Designing a minibinder against FlgN

The target was the flagellar protein FlgN from Hyphomicrobiales.

Target sequence: MNDEVKRISQAIKSRDEAEMLLRRIGDSMVKLVQIFEKETKLVEAGQISRAAQLTQEKTDLAAMYLREIELLKSNAGFIGQTVPVLVDELRRAHQTFREILSHNLRVVATAQSVAEGIMRGASEEAARKSSPQGYGSNGKVAAPARGGRPVMVSRAS

Starting binder sequence: MKKNDDDDDDEIFEKLLKIFLKVMKIFKKKKQKLMKKAKKSGGSDDGIIALIIFYLPSSIIMQKFLKLLLQLI

This is the structural model for those sequences.
């Protein structure tokens, strides 16, 4: 453990190592952008089962990207002095990635709201079929139906 | 974050990354259990609906966590 941590914090000591790390981050970011765009399109098309199939790859890529970013942050001074042009390119790409992620989140959140509305409607329909008594007739005048639980339960078939 | 708070942001980033990875493991296990139940029910609509009910909120949580982590960069 300690040796691995020491090796990681010393891993970026040359221009070649810095360039290699930034290329890995860039590759991970491109793959993440592509998978979030694919998920967004599938969810917008209502193909939620297909979108859900992307979850493992999406999660693995995000974890890899974030760990690579952690290594970059640990060596930010050296990398920023050694390959400043590549860092700037990565920063611009990162801003684009944040925009794509923000759009994806809005799309998935909208789909969640639609799915919740569908489930509320199904639950209300099931409850209505199990207990066909209307609220208006039972709200005030339902004193004899004060034990409305037995009525609702007896009609659950 | 713009100026003198690099150490605090790095520490917060590391803590949030660890939590993110733990939450993703939990979601993976729950997804696997739901997929097994969907197969046992013969791919019925109920099994598929359970997967969708899990996928959407877990994806929202993941993307919100990821969005937060990206802001600390």
């Amino acid at each position: 453990m300690n040796d691995e941590v020491k090796r990681i914090s010393q891993a970026i000591k040359s221009r070649d190592e810095a360039e290699m790390l930034l290329r890995r981050i860039g590759d991970s970011m491109v793959k993440l952008v592509q998978i979030f765009e694919k998920e967004t399109k599938l969810v917008e098309a209502g193909q939620i089962s297909r979108a859900a199939q992307l979850t493992q790859e999406k999660t693995d890529l995000a974890a890899m990207y974030l760990r690579e970013i952690e290594l970059l942050k640990s060596n930010a001074g050296f990398i920023g002095q050694t390959v400043p042009v590549l860092v700037d390119e990565l920063r611009r790409a990162h801003q684009t990635f944040r925009e794509i992620l923000s759009h994806n989140l809005r799309v998935v959140a909208t789909a969640q709201s639609v799915a919740e509305g569908i489930m509320r409607g199904a639950s209300e329909e099931a409850a209505r079929k199990s207990s066909p008594q209307g609220y208006g007739s039972n709200g005030k005048v339902a004193a004899p139906a004060r034990g409305g639980r037995p009525v609702m339960v007896s009609r659950a078939s | 974050m713009k100026k003198n708070d690099d150490d605090d942001d790095d520490e917060i980033f590391e803590k949030l990354l660890k939590i993110f990875l733990k939450v993703m493991k939990i979601f993976k296990k729950k997804k696997q259990k739901l997929m097994k139940k969907a197969k046992k029910s013969g791919g019925s609509d109920d099994g598929i609906i359970a997967l969708i009910i899990f996928y959407l909120p877990s994806s929202i949580i993941m993307q919100k966590f990821l969005k937060l982590l990206l802001q600390l960069i």

All structures and binding outcomes here are computed predictions, and none was tested by experiment.

Trial 1 made F13L/L70F in the starting design. Binder F13, on helix 1, had rested against target L66, I69, E70 and K73, and binder L70, on helix 2, against target Y65, H94, F97 and R98. What happened to predicted binding was that it fell sharply. The variant could not be placed reliably on the target. Shrinking one side chain may have left a gap, or enlarging the other may have caused crowding.

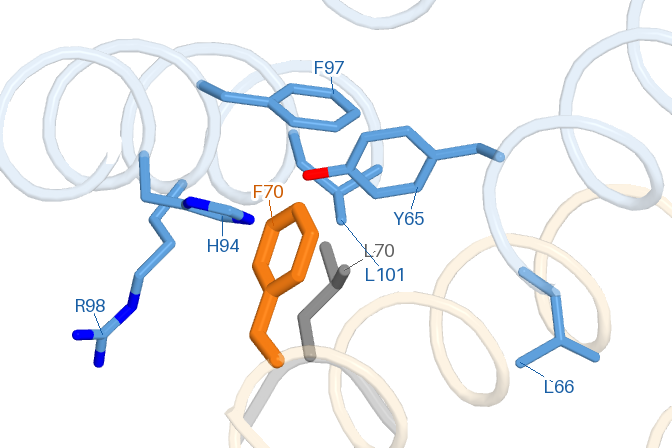
L70F is shown with target Y65, H94, F97 and R98, with the old side chain gray, the new one orange and target residues blue. Dashes in these pictures mark polar contacts in a single prediction; the description keeps to bonds found in a majority of the models.

Trial 2 tried Y55D/L70M. Binder Y55 had hydrogen-bonded to target E39 and lain against I48, A51 and A52, while binder L70 sat beside target F97. Once these substitutions were in, predicted affinity was lower. No dependable complex emerged. Aspartate would remove the ring and bring negative charge toward E39, though the methionine may also have contributed.

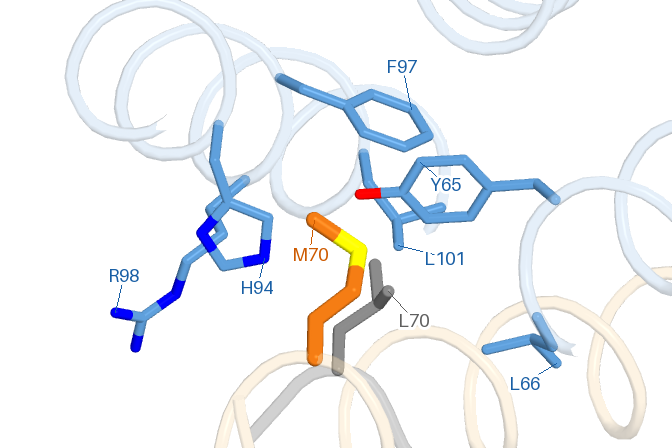
L70M is shown with target Y65, H94, F97 and R98.

Trial 3 introduced L17M/M24I on helix 1, where L17 had touched target L66 and E70, and M24 had touched target T59. Predicted binding went down, and the binder's position became uncertain. Both replacements were hydrophobic, so shape may have mattered: isoleucine, for example, branches close to the backbone and lacks methionine's reach.

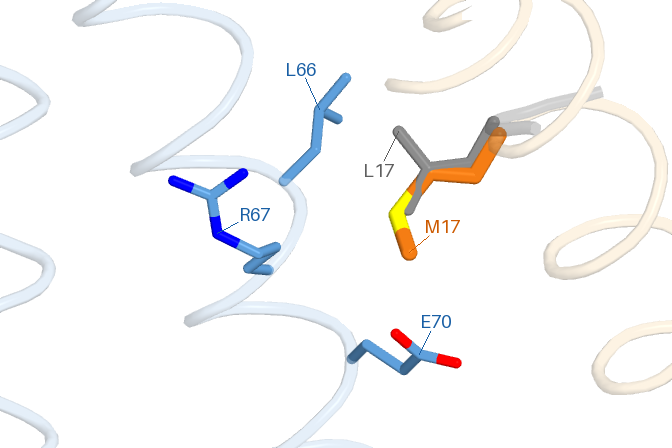
L17M is shown with target L66, R67 and E70.

Trial 4 tested F20L/L69F. Binder F20 had covered target A62 and L66, and binder L69 had met that same leucine. The variant's predicted interaction lost much of its strength against the running best. It had no trustworthy binding arrangement. Moving a ring from one helix to the other roughly conserved bulk, but perhaps not the fit around target L66.

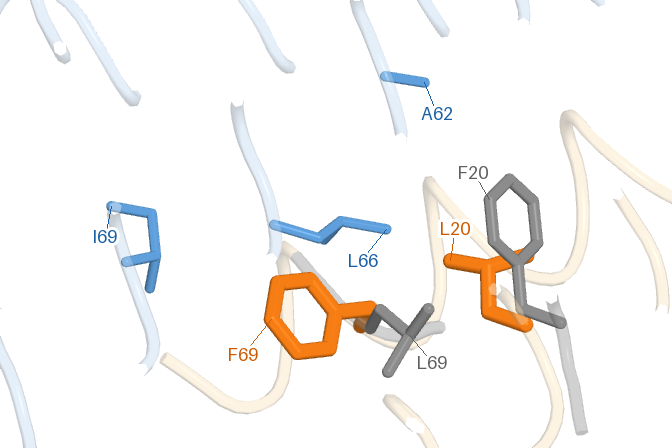
F20L/L69F is shown with target A62, L66 and I69.

Trial 5 combined F13V/F20M/P57Q. Both binder phenylalanines had contacted target L66, while binder P57 only grazed target Q112. Predicted binding declined, and the contacts could not be established. Losing both aromatic surfaces was a plausible cause, although their effect could not be separated from that of the glutamine.

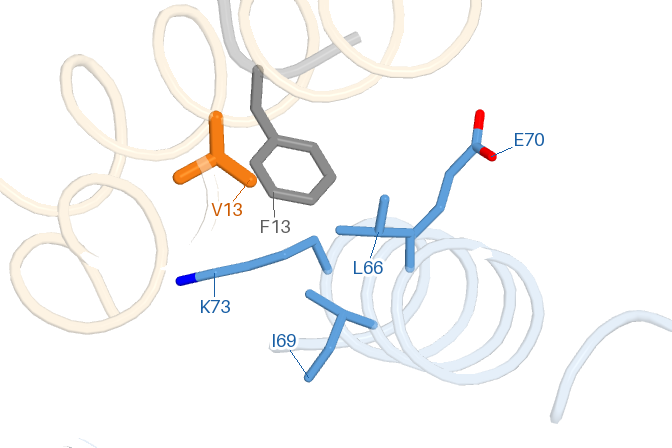
F13V is shown with target L66, I69, E70 and K73.

Trial 6 changed helix 2 with I52M/M62N/L69Y. The old residues had leaned on target I48, K58 and L66, respectively. With these substitutions, predicted affinity was far lower. No reliable structure showed why. Asparagine shortened a nonpolar side chain, and tyrosine again put a ring at position 69, where space may be limited.

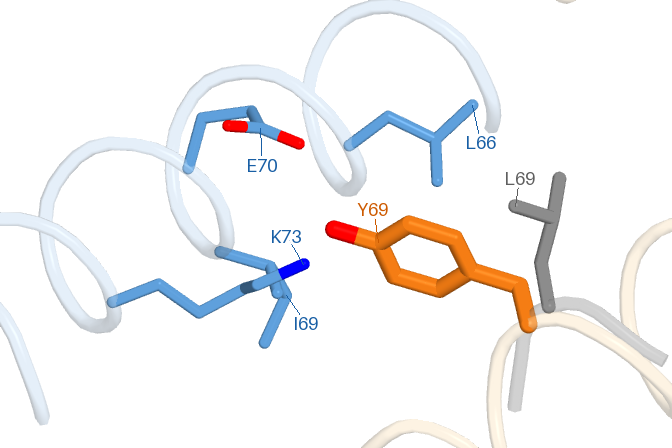
L69Y is shown with target L66, I69, E70 and K73.

Trial 7 made F20S/K28R/P57S. Binder F20 had lain over target A62 and L66, K28 had touched target Q56, and P57 had brushed target Q112. Binding was predicted to go down, and the docking was uncertain. Lysine to arginine is a mild change, so exchanging a large ring for a small, polar serine seemed the likelier problem.

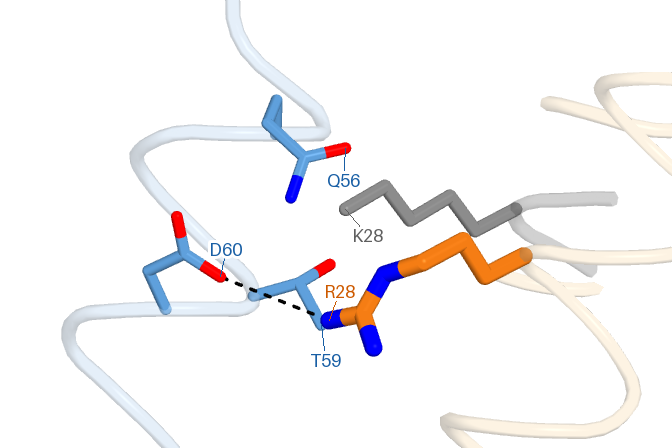
K28R is shown with target Q56, T59 and D60.

Trial 8 tried Y55R/I60F. Binder Y55 had donated a hydrogen bond to target E39, and I60 had nestled among target L105, V108, A109 and Q112. The predicted interaction was much weaker than that of the running best, still the starting design. No convincing complex formed in the prediction. Arginine could complement E39 but might miss tyrosine's flat contact, and phenylalanine might overfill position 60.

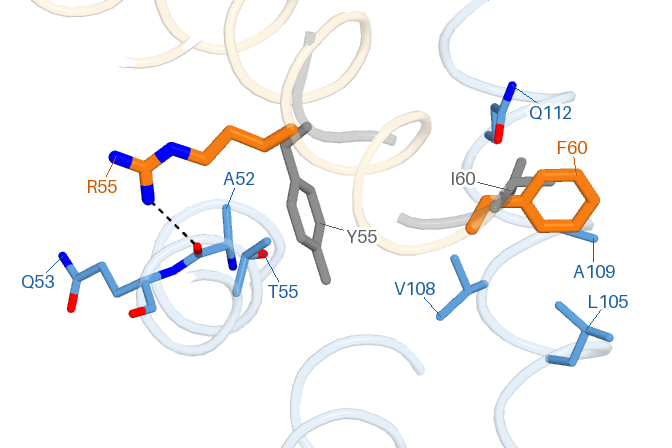
Y55R/I60F is shown with target A52, T55, L105, V108, A109 and Q112.

Trial 9 introduced P57K/K67L on helix 2. P57 had hardly reached target Q112, and K67 had only skimmed target L101, S102 and L105. What happened to predicted binding was that it rose sharply, and this became the running best. K57 lay against Q112 and formed a salt bridge with target E116, L67 settled onto L101, and binder I53 gained contact with target A115. Leucine probably suited the hydrophobic surface better than lysine. Removing proline may also have steadied the helix, although glutamine and serine there had not rescued trials 5 and 7.

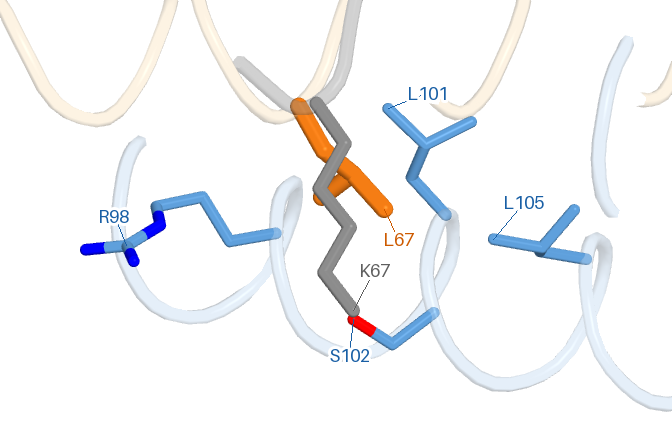
K67L is shown with target R98, L101, S102 and L105.

Trial 10 added F13Y/S59T. Binder F13 had spanned target L66, I69, E70 and K73, and S59 had hydrogen-bonded to target K58. Once both were in, predicted affinity was higher, and they were carried forward. Y13 kept the ring's contacts and added a hydrogen bond to the backbone of target L66. Binder T59 touched target V108 instead of bonding to K58. Nearby contacts shifted both ways, but the added hydroxyl and methyl groups may each have helped while preserving the original shapes.

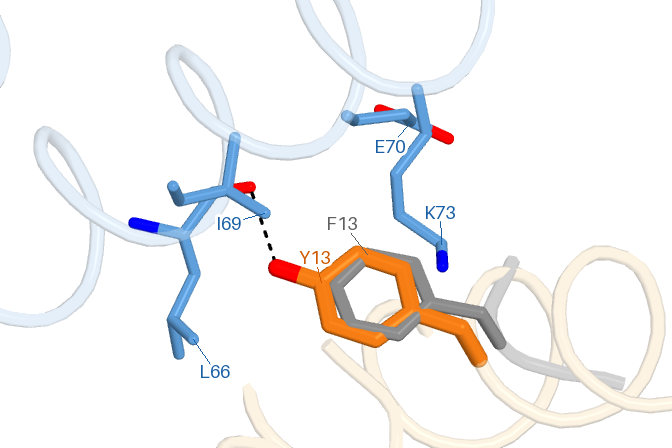
F13Y is shown with target L66, I69, E70 and K73.

Trial 11 tested D10E/L66F. Binder D10 had formed a salt bridge with target K73, and binder L66 had sat against target F36, L66 and L101. Predicted binding went down. F66 reached further, adding target A62, Y65 and F97, but E10 lost the salt bridge and binder Q63 lost its hydrogen bond to target E39. The longer acid may have been poorly positioned, or the ring may have displaced its neighbors. Wider contact at one position did not ensure a better interface.

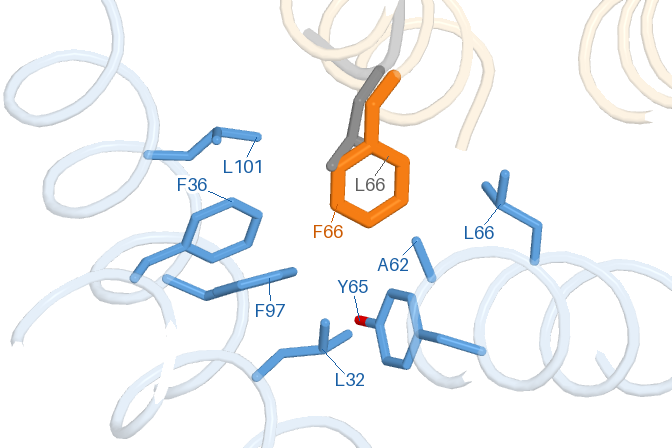
L66F is shown with target F36, A62, Y65, L66, F97 and L101.

Trial 12 made Y13Q/K31P. Binder Y13 had supplied ring contacts and the bond to target L66, while K31 scarcely touched target A52. The predicted interaction lost considerable strength against the running best, and the variant could not be docked with confidence. Glutamine removed the ring, and proline, which cannot donate a backbone hydrogen bond, may have disrupted helix 1.

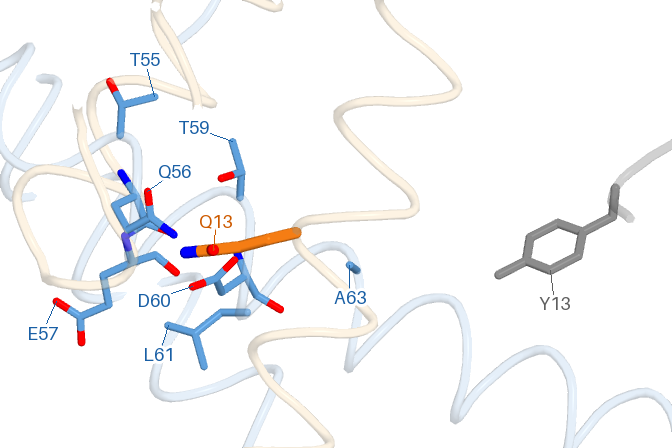
Y13Q is shown with target T55, Q56, T59 and A63, with the variant laid onto the earlier design's pose.

Trial 13 tried D46E/I52N. Binder D46 had no lasting target contact, and I52 had rested on target I48. Predicted binding stayed about level, and the running best was retained. E46 likewise made no stable contact, while N52 still touched I48 and hydrogen-bonded to target S49. That bond may have offset the loss of hydrophobic surface.

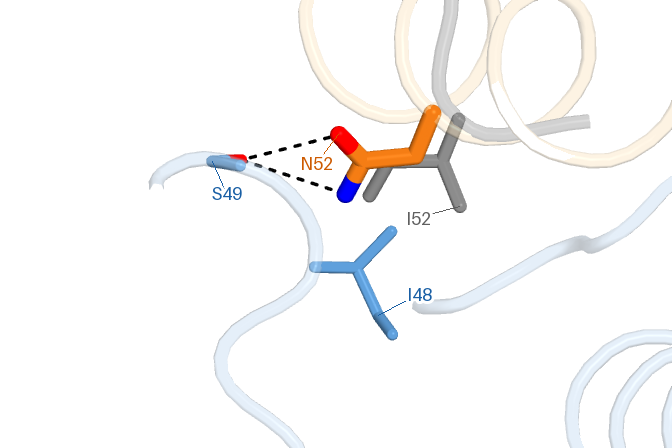
I52N is shown with target I48 and S49.

Trial 14 introduced M24N/T59M. Binder M24 had contacted target T59 and A63, and binder T59 had contacted target V108. With this pair, predicted affinity was much lower, and no reliable placement was found. Asparagine offered less nonpolar reach, while methionine may have been too long for a site that had accommodated serine and threonine.

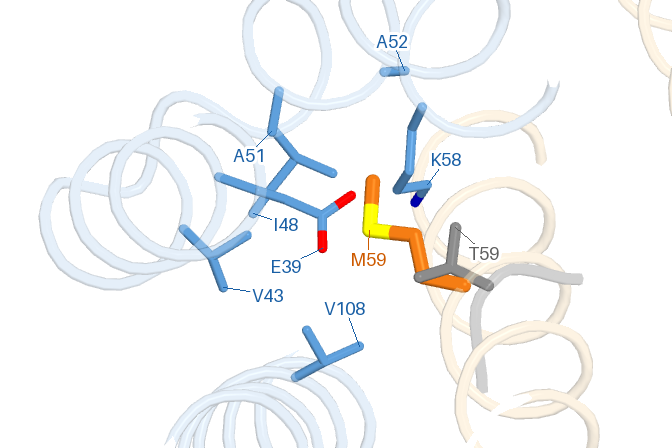
T59M is shown with target E39, V43, K58 and V108.

Trial 15 combined D46E/I53M/Q63S. Binder D46 made no lasting contact, I53 touched target M119, and Q63 lay against target F36 and L101 while hydrogen-bonding to E39 and N104. Predicted binding went up, and all three were carried forward. M53 met target A115 and E116, and S63 kept the N104 bond and touched L105. Binder T59 now hydrogen-bonded to target E39 and K58, and M62 regained contact with K58. The smaller serine may have let helix 2 settle differently, though methionine could share the credit. E46 again made no steady contact.

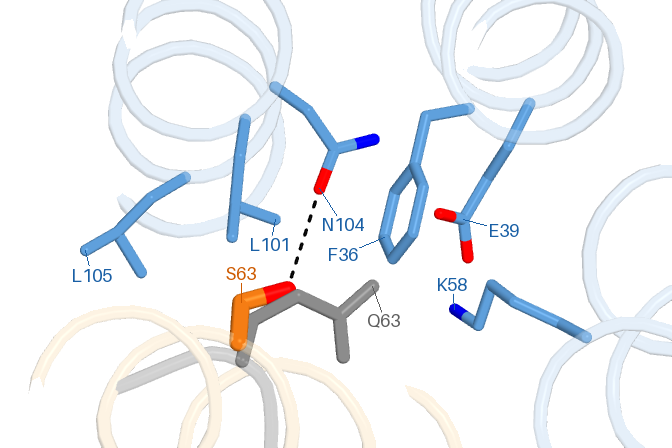
Q63S is shown with target F36, E39, K58, L101, N104 and L105.

Trial 16 tested K31R/I60V. Binder K31 had been only marginally in contact with the target, and I60 had sat among target L105, V108, A109 and Q112. The predicted interaction gained strength, making this the running best. R31 lay along target T55 and hydrogen-bonded to Q56, which binder K28 also touched again. V60 gave up L105 but kept its other partners. Arginine's longer reach may explain the gain, and a compact residue at 60 would also fit the result of trial 8.

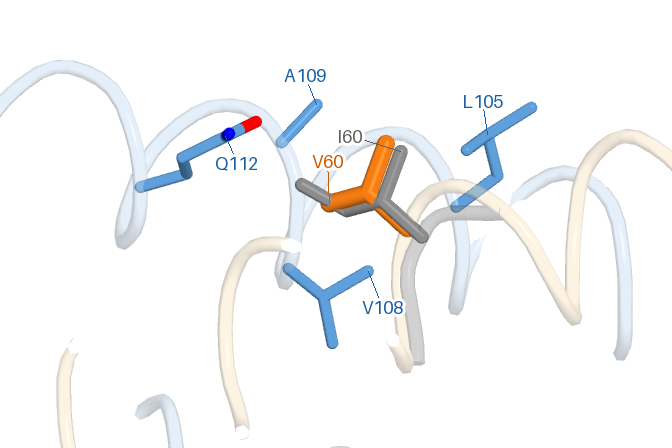
I60V is shown with target L105, V108, A109 and Q112.

Trial 17 made E14P/L66M. Binder E14 had sat against the like-charged target E70, and binder L66 against target F36, L66 and L101. Predicted binding stayed about the same, so neither substitution was kept. P14 only brushed E70, and M66 contacted target F36, A62 and F97. Relief of charge repulsion may have been offset by the loss of the salt bridge between binder D10 and target K73.

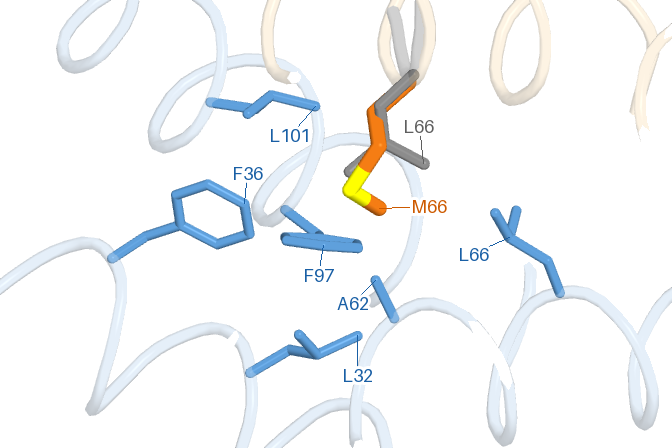
L66M is shown with target F36, A62, L66, F97 and L101.

The best design overall came from trial 16 and carried F13Y/K31R/D46E/I53M/P57K/S59T/I60V/Q63S/K67L. It was predicted to bind far better than the start, with a confidently modelled interface, although the K57 salt bridge from trial 9 was no longer evident.

Final binder sequence: MKKNDDDDDDEIYEKLLKIFLKVMKIFKKKRQKLMKKAKKSGGSDEGIIALIMFYLKSTVIMSKFLLLLLQLI

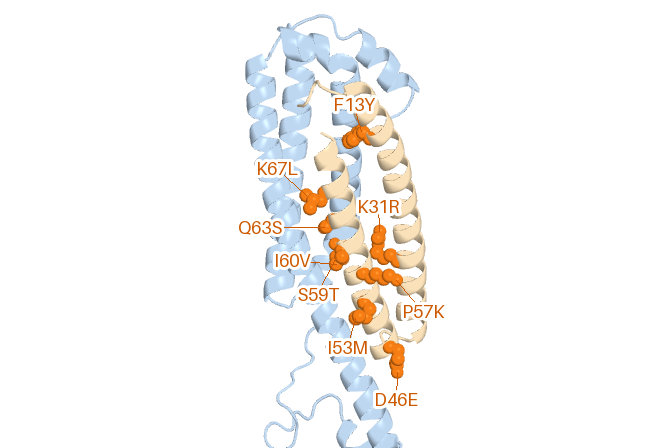
The whole final complex is shown with the target pale blue, the binder pale orange and the side chains that differ from the start as orange spheres.

The predictions favor a binder that covers the target's hydrophobic surface with closely fitted side chains, though every trial changed several residues and so individual preferences remain inferences. On helix 1, they favor an aromatic residue at 13, particularly tyrosine, with L17 and F20 around target L66 and M24 against target T59. On helix 2, they favor leucines at 66, 67, 69 and 70, which together cover target F36, L66, F97 and L101, and valine at 60 against target V108 and A109.

Among polar contacts, the predictions favor binder D10 facing target K73, R31 reaching Q56, Y55 bonding to E39, and small hydroxyl residues at 59 and 63 serving E39, K58 and N104. Position 52 appears to tolerate asparagine, and 66 methionine. The changes to avoid, as far as these predictions go, are removing the rings at 13, 20 or 55, adding rings at 60, 66, 69 or 70, placing a long side chain at 59, and putting proline at 31 or 57.